# Mutants of a minibinder against a Paenibacillus hemerythrin-like domain-containing protein

Target, a hemerythrin-like domain-containing protein from Paenibacillus: MSTITVERLPYAAMDPGSQLSDALYYLKQQHEFLEADLLELQMLARGIGATGSRDSLKTDLHQLKVRAERFLKFFQQYQQDEQETLFPIVDLYTGDKMGPTAVMKQEYNMAVHNLRLFFQALKEDSQTLDPLCAKRSVSHVLQSCFILLEHMRKEKEWVFPLAEQMLTDIEQFYS

Starting binder: FRVFLRHFKAGLRFIREEMPGADQEEIDAVFREVVRRVRADTDEVAGFTDEELLRAARILYRFLQ

Predicted complex (target, then binder):
């Protein structure tokens, strides 16, 4: 994927001349990585139960859990990076903190909620072996994927273009 | 937004010219004054808390210095 370690932008980075355009470019790259990872997660979730074996089901659910945990870790970091570099200025630029950034934050919370329901269901069902419980558990991941795929599309089509316009206006003001 | 950028630009200039070696607390004091001046100059930020405006100022400072 990326050959560079992805970390939060330092609060006291020695590169004080880093531009908001660099932060936006970084966020766009992570967006592409996360969208691909999300599609793989969705594909994995959709395939669970295809063999019909109870042993295969348990293994598949564990694999889904591991992949969902990994995805959530990266997505949480991405959301935090947006909130620490972009969203507060976008809100001020639009004059509307109940606008696009609020929509993004709400969708994040709903998706995390669904993933937590999945993790909780797996914690409770470690001994059940019930295909209906497994289907319910997987549905939480599928719902999170549905929310997040729309989230990623809206961010690409709405938030990023708005941020680009904002950066152009800032650059002209300080030129 | 333009009013915010105007007062922020004045604050940034003050930090650069009058406060060499300022620590973060001294810089935050300038940003609180920027927020005060913005509110005195316009009501367009009435829906934002001081904390939200300060956060925006800190982000701009990080990227524009």
């Amino acid at each position: 994927m990326s050959t560079i370690t992805v970390e939060r932008l330092p609060y006291a980075a020695m590169d004080p001349g880093s531009q908001l355009s660099d932060a936006l470019y970084y966020l766009k790259q992570q967006h592409e990585f996360l969208e691909a990872d999300l599609l793989e997660l969705q594909m994995l979730a959709r395939g669970i139960g295809a063999t019909g074996s109870r042993d295969s089901l348990k293994t598949d659910l564990h694999q889904l859990k591991v992949r969902a945990e990994r995805f959530l870790k990266f997505f949480q970091q991405y959301q935090q990076d947006e909130q620490e570099t972009l969203f507060p200025i976008v809100d001020l630029y639009t004059g509307d903190k109940m606008g696009p950034t609020a929509v993004m934050k709400q969708e994040y919370n709903m998706a995390v909620h669904n993933l937590r329901l999945f993790f909780q269901a797996l914690k409770e069902d470690s001994q059940t072996l019930d295909p209906l419980c497994a289907k319910r558990s997987v549905s939480h991941v599928l719902q999170s994927c549905f929310i997040l795929l729309e989230h990623m599309r809206k961010e690409k089509e709405w938030v990023f273009p708005l941020a680009e316009q904002m950066l152009t206006d800032i650059e002209q003001f300080y030129s | 937004f333009r009013v915010f950028l105007r007062h922020f630009k004045a604050g940034l200039r003050f930090i650069r010219e009058e406060m060499p070696g300022a620590d973060q607390e001294e810089i935050d004091a300038v940003f609180r004054e920027v927020v005060r001046r913005v509110r005195a100059d316009t009501d367009e930020v009435a829906g934002f808390t001081d904390e939200e405006l300060l956060r925006a100022a800190r982000i701009l400072y990080r990227f524009l210095q």

All structures and effects described here are computed, and none is measured.

## 1. F1V/L5I/F8W

The starting binder is the first template. Its F1 rests against target I89, L92, Y93 and I170, L5 against I170, F173 and Y174, and F8 grazes Y174. If these mutations are applied, predicted binding drops sharply. No reliable pose emerges, perhaps because the β-branched residues fit this hydrophobic patch poorly or tryptophan crowds it.

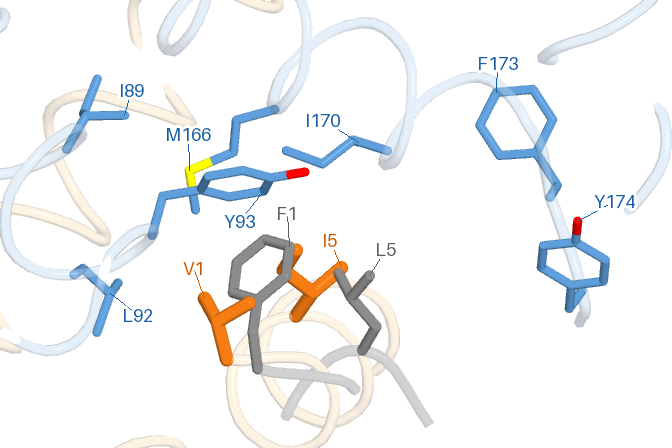
F1V and L5I near target I89, L92, Y93, I170, F173 and Y174, with old side chains gray, new ones orange and target residues blue. The close-ups each come from a single predicted structure, whose polar contacts are dashed; the description keeps to bonds found in a majority of the models.

## 2. G47M/L53G/R62S

Binder G47 makes a backbone hydrogen bond to target K97, L53 contacts L92, and R62 bonds to the E84 backbone. With these mutations, the binder's modelled hold loosens greatly. M47 keeps its bond, but G53 loses L92 and S62 only brushes target Q19. Both lost contacts may matter, and glycine may also destabilize helix 3.

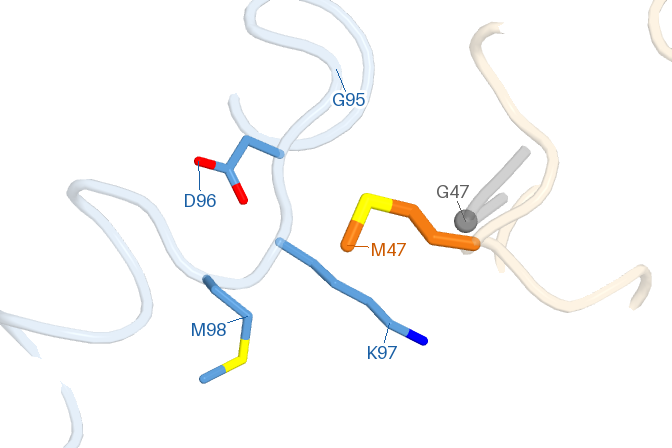
G47M beside target G95, D96, K97 and M98.

## 3. F1Y/F63Y/Q65Y

Binder F1 lies on the hydrophobic patch, F63 touches target Q19, L20, A23 and T85, and Q65 has no stable partner. The mutant weakens predicted binding severely. Y1 loses target I89, Y63 loses T85, and Y65 gains nothing, while binder L53 leaves target L92. The added hydroxyls may suit these largely nonpolar sites poorly.

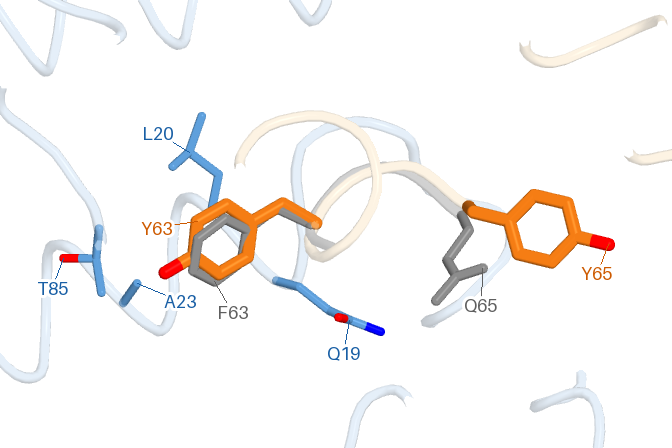
F63Y and Q65Y with target Q19, L20, A23 and T85, the old binder superposed on the new pose.

## 4. F4A/L60V/L64T

Binder F4, L60 and L64 contact target L92, I89 and Y174, respectively. If all three are replaced, binding is expected to fall steeply. The mutant has no dependable pose. Each side chain shrinks, which probably leaves gaps in the hydrophobic interface.

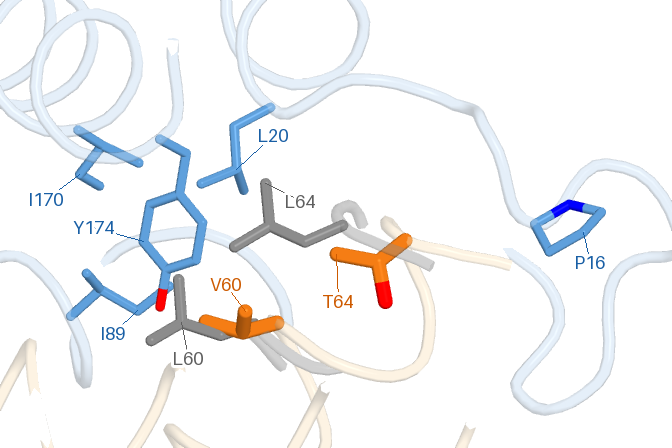
L64T and L60V near target L20, I89, I170 and Y174, the mutant superposed on the template's pose.

## 5. F1N/E52K/R55T

Besides F1 on the hydrophobic patch, this mutant alters binder E52, salt-bridged to target K97, and R55, which touches P88 and bonds to the Q83 backbone. Its predicted hold is far looser. It cannot be placed with confidence, plausibly because asparagine is too polar, lysine repels K97 and threonine is too short.

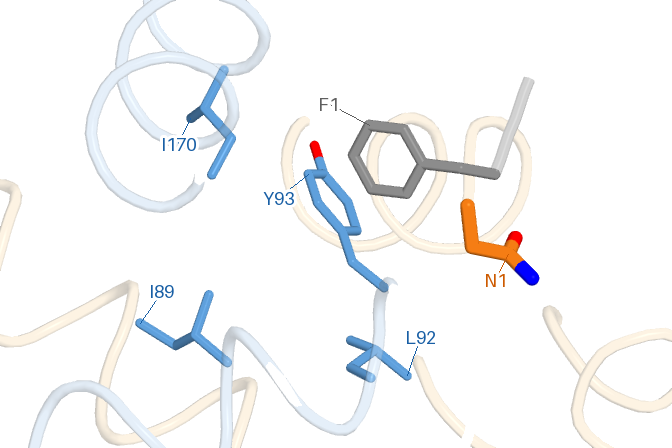
F1N beside target I89, L92, Y93 and I170.

## 6. L5P/I59L/R62L

Binder L5 contacts target I170, F173 and Y174, I59 sits among E84, T85, P88 and I89, and R62 bonds to the E84 backbone. The mutations greatly weaken modelled binding. In a shifted pose, P5 meets target M166, D169 and F173, L59 keeps only T85 and P88, and L62 touches P16. New contacts form elsewhere, but binder F1 loses most of its partners. Proline may distort helix 1, and leucine cannot replace arginine's hydrogen bond.

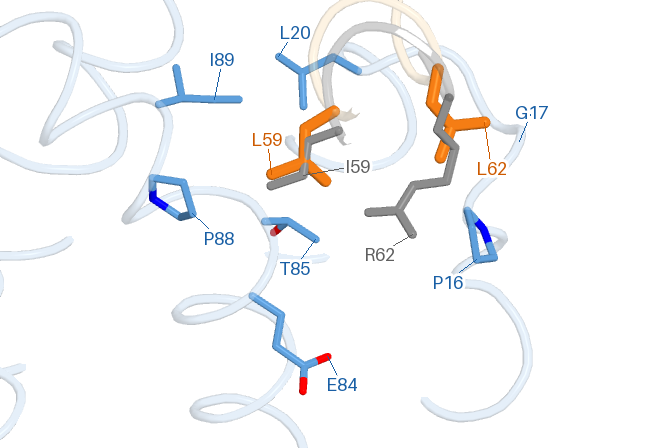
I59L and R62L with target P16, E84, T85, P88 and I89.

## 7. K9R/R55K/F63R

Binder K9 touches target Y174, R55 engages Q83 and P88, and F63 lies between Q19, L20, A23 and T85. If these mutations are made, predicted binding goes down. R9 adds packing and a backbone hydrogen bond at target F173, and K55 trades the Q83 bond for a salt bridge with E84. R63 retains only L20, so a charge at this site may outweigh the gains.

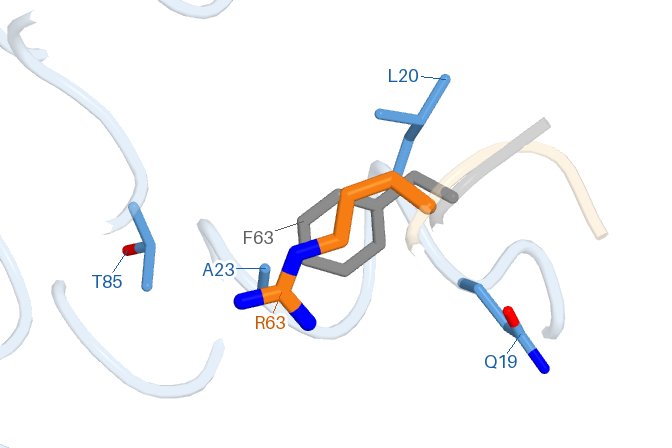
F63R with target Q19, L20, A23 and T85, the old binder superposed on the new pose.

## 8. R2K/L5R/L64T

Binder R2 grazes target F173, L5 covers I170, F173 and Y174, and L64 contacts Y174. With these mutations, the computed hold slackens considerably. The binder shifts: R5 forms a salt bridge with target D169, K2 has no stable contact, and T64 only skims L20 and I170. Binder L53 and R55 also lose their links to target L92 and Q83. The salt bridge seems a poor exchange for two leucines' packing.

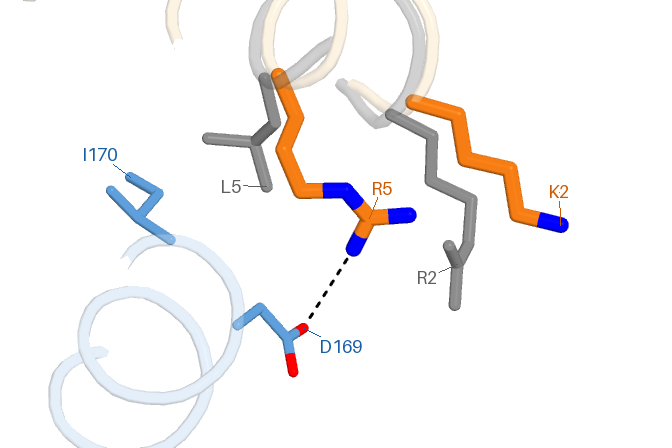
L5R and R2K near target D169 and I170, the old binder superposed on the new pose.

## 9. E52M/R55V/Q65V

Binder E52 pairs with target K97, R55 engages Q83 and P88, and Q65 is free. The mutations weaken predicted binding. M52 and V55 still touch K97 and P88, and V65 finds no partner. The salt bridge and hydrogen bond are gone, suggesting that packing alone is insufficient here.

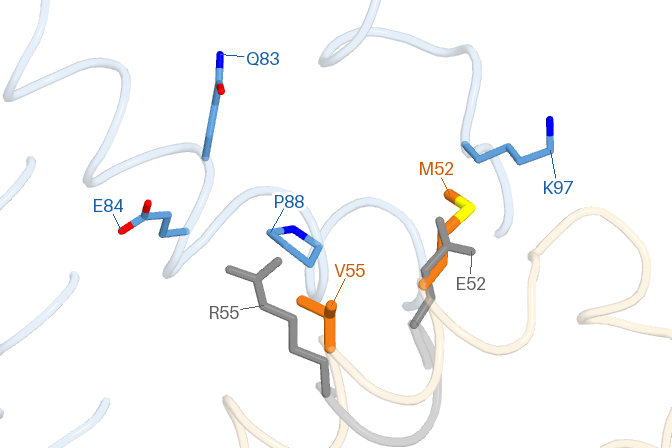
R55V and E52M with target Q83, E84, P88 and K97.

## 10. F1L/L5D/F63A

Binder F1 and L5 cover the target surface around I170, and F63 the site by L20 and T85. If these mutations are applied, expected binding plunges. No credible pose results. Aspartate puts a charge against hydrophobic residues, and the two smaller side chains probably leave space unfilled.

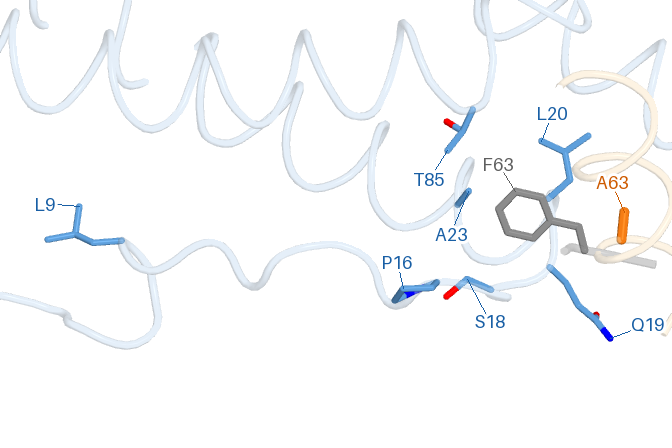
F63A near target Q19, L20, A23 and T85.

## 11. T49L/R55Y/A56Y

Binder T49 brushes target K97, R55 engages Q83 and P88, and A56 lies lightly against P88, I89 and L92. With these mutations, the modelled hold becomes much looser. The placement is uncertain. Tyrosine may be too bulky at 56, and position 55 loses its arginine.

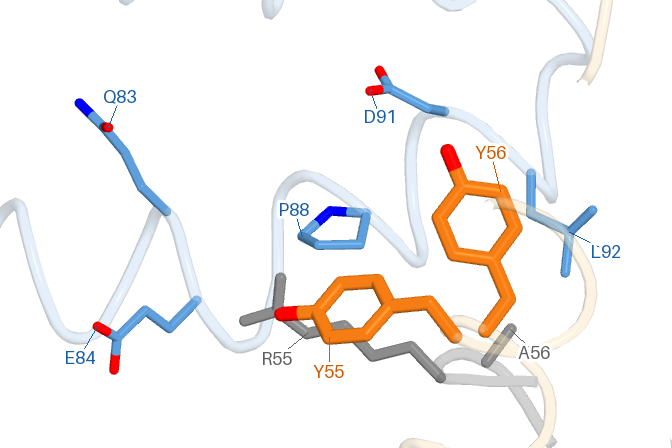
R55Y and A56Y near target Q83, E84, P88, D91 and L92.

## 12. L5V/K9F/E52Q

Binder L5 and K9 both touch target Y174, L5 also reaches I170 and F173, and E52 pairs with K97. The mutations weaken predicted binding drastically. No trustworthy pose is found. Valine's shorter reach and the loss of charge at 52 are possible causes, though K9F may contribute.

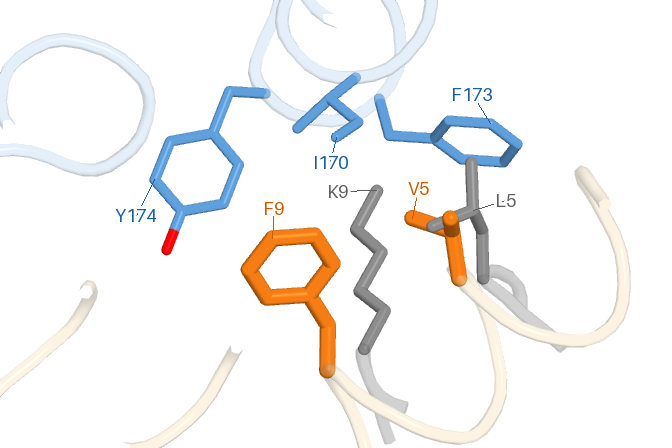
L5V and K9F near target I170, F173 and Y174.

## 13. L12Q/F63L/Q65R

Binder L12 and Q65 have no stable contacts, while F63 touches target Q19, L20, A23 and T85. If these mutations are applied, predicted binding goes up, and the mutant becomes the template.

Q12 packs against target Y174 and hydrogen-bonds to it. L63 keeps Q19, L20 and T85 and adds a backbone-to-backbone bond with L20, while R65 grazes M14 and Q19. Binder K9 and L64 gain target F173 and I170, respectively, and L5 loses Y174. The new bonds may explain the gain, with leucine perhaps letting the backbone approach L20 while still filling the site.

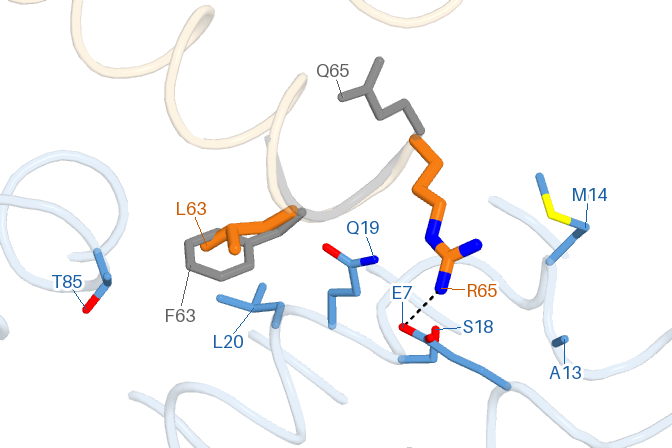
F63L and Q65R with target M14, Q19, L20 and T85, the old binder superposed on the new pose.

## 14. K9R/Q24E/L53I

In the new template, K9 touches target F173 and Y174, Q24 has no partner, and L53 contacts L92. With these mutations, the predicted hold tightens, and all three are carried forward.

R9 adds a hydrogen bond to the target's F173 backbone, I53 keeps L92, and E24 remains free. Binder A56 settles against target P88, while L64 leaves I170. The arginine bond may help, although it also forms in mutant 7, where the accompanying mutations presumably mask any benefit.

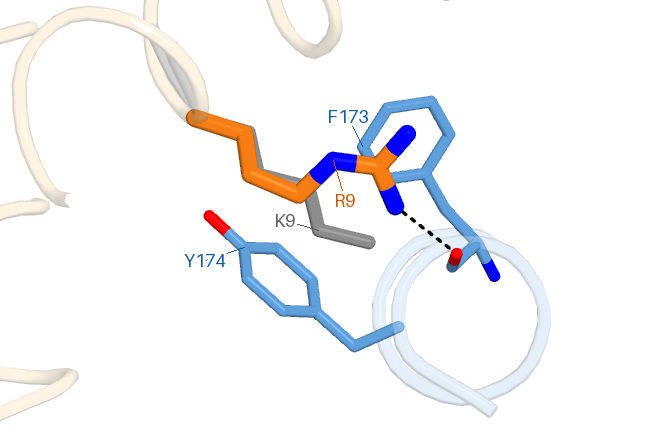
K9R with target F173 and Y174, the old binder superposed on the new pose.

## 15. Q12S/F48Y/R62L

Binder Q12 bonds to target Y174, F48 contacts D91, L92, G95 and K97, and R62 bonds to the E84 backbone. The mutations weaken modelled binding substantially, so the template stays. Y48 adds hydrogen bonds to the target backbone at D91 and D96, but S12 loses Y174 and L62 merely brushes Q19. The losses appear to dominate, consistent with the earlier replacements of R62.

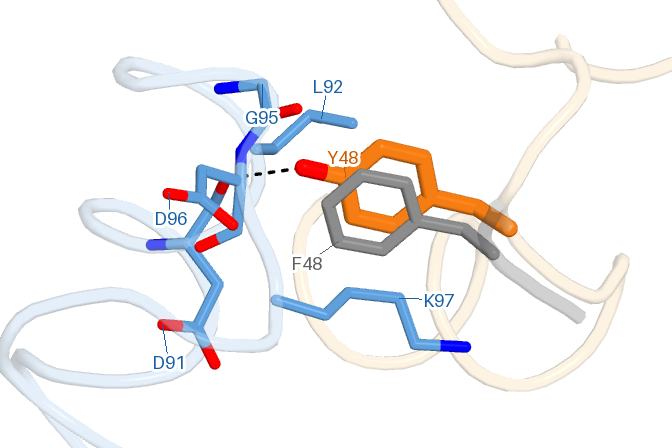
F48Y with target D91, L92, G95, D96 and K97.

## 16. F14A/A29E/T42S

Binder F14, A29 and T42 make no stable contact with the target. If they are mutated, predicted binding rises, and the mutant becomes the template. The new residues also stay off the target, and binder F1 loses target I89. The contacts do not explain the gain.

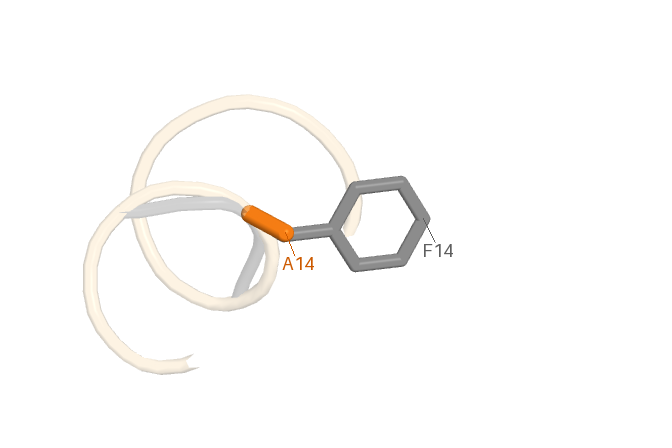
F14A, with no target residue close enough to be drawn.

## The resulting design and what the target favors

Mutant 16 is the best design, combining L12Q/F63L/Q65R, K9R/Q24E/L53I and F14A/A29E/T42S. Its interface is modelled with confidence, and its predicted binding far exceeds that of the starting binder.

Final binder: FRVFLRHFRAGQRAIREEMPGADEEEIDEVFREVVRRVRADSDEVAGFTDEEILRAARILYRLLR

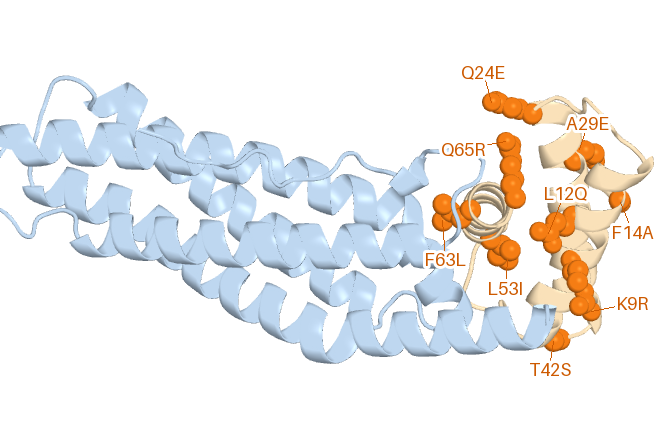
The final complex, with the target pale blue, the binder pale orange and side chains that differ from the start as orange spheres.

Because mutations come in groups, preferences at single positions are inferred. The predictions favor hydrophobic coverage of target I89, L92, Y93, I170, F173 and Y174 by binder F1, F4, L5, F48, I59, L60 and L64. They also favor leucine or isoleucine at 53, a small residue at 56, and leucine at 63 against target L20 and T85.

Around this core, the favored binder has long polar side chains. R9, R55 and R62 bond to the target backbone at F173, Q83 and E84, Q12 bonds to Y174, and E52 pairs with K97.

The predictions disfavor replacing F1 or L5, shrinking the other core residues, and putting alanine, arginine or tyrosine at 63. They also count against giving up the polar contacts at 12, 52, 55 and 62, even when new bonds appear elsewhere.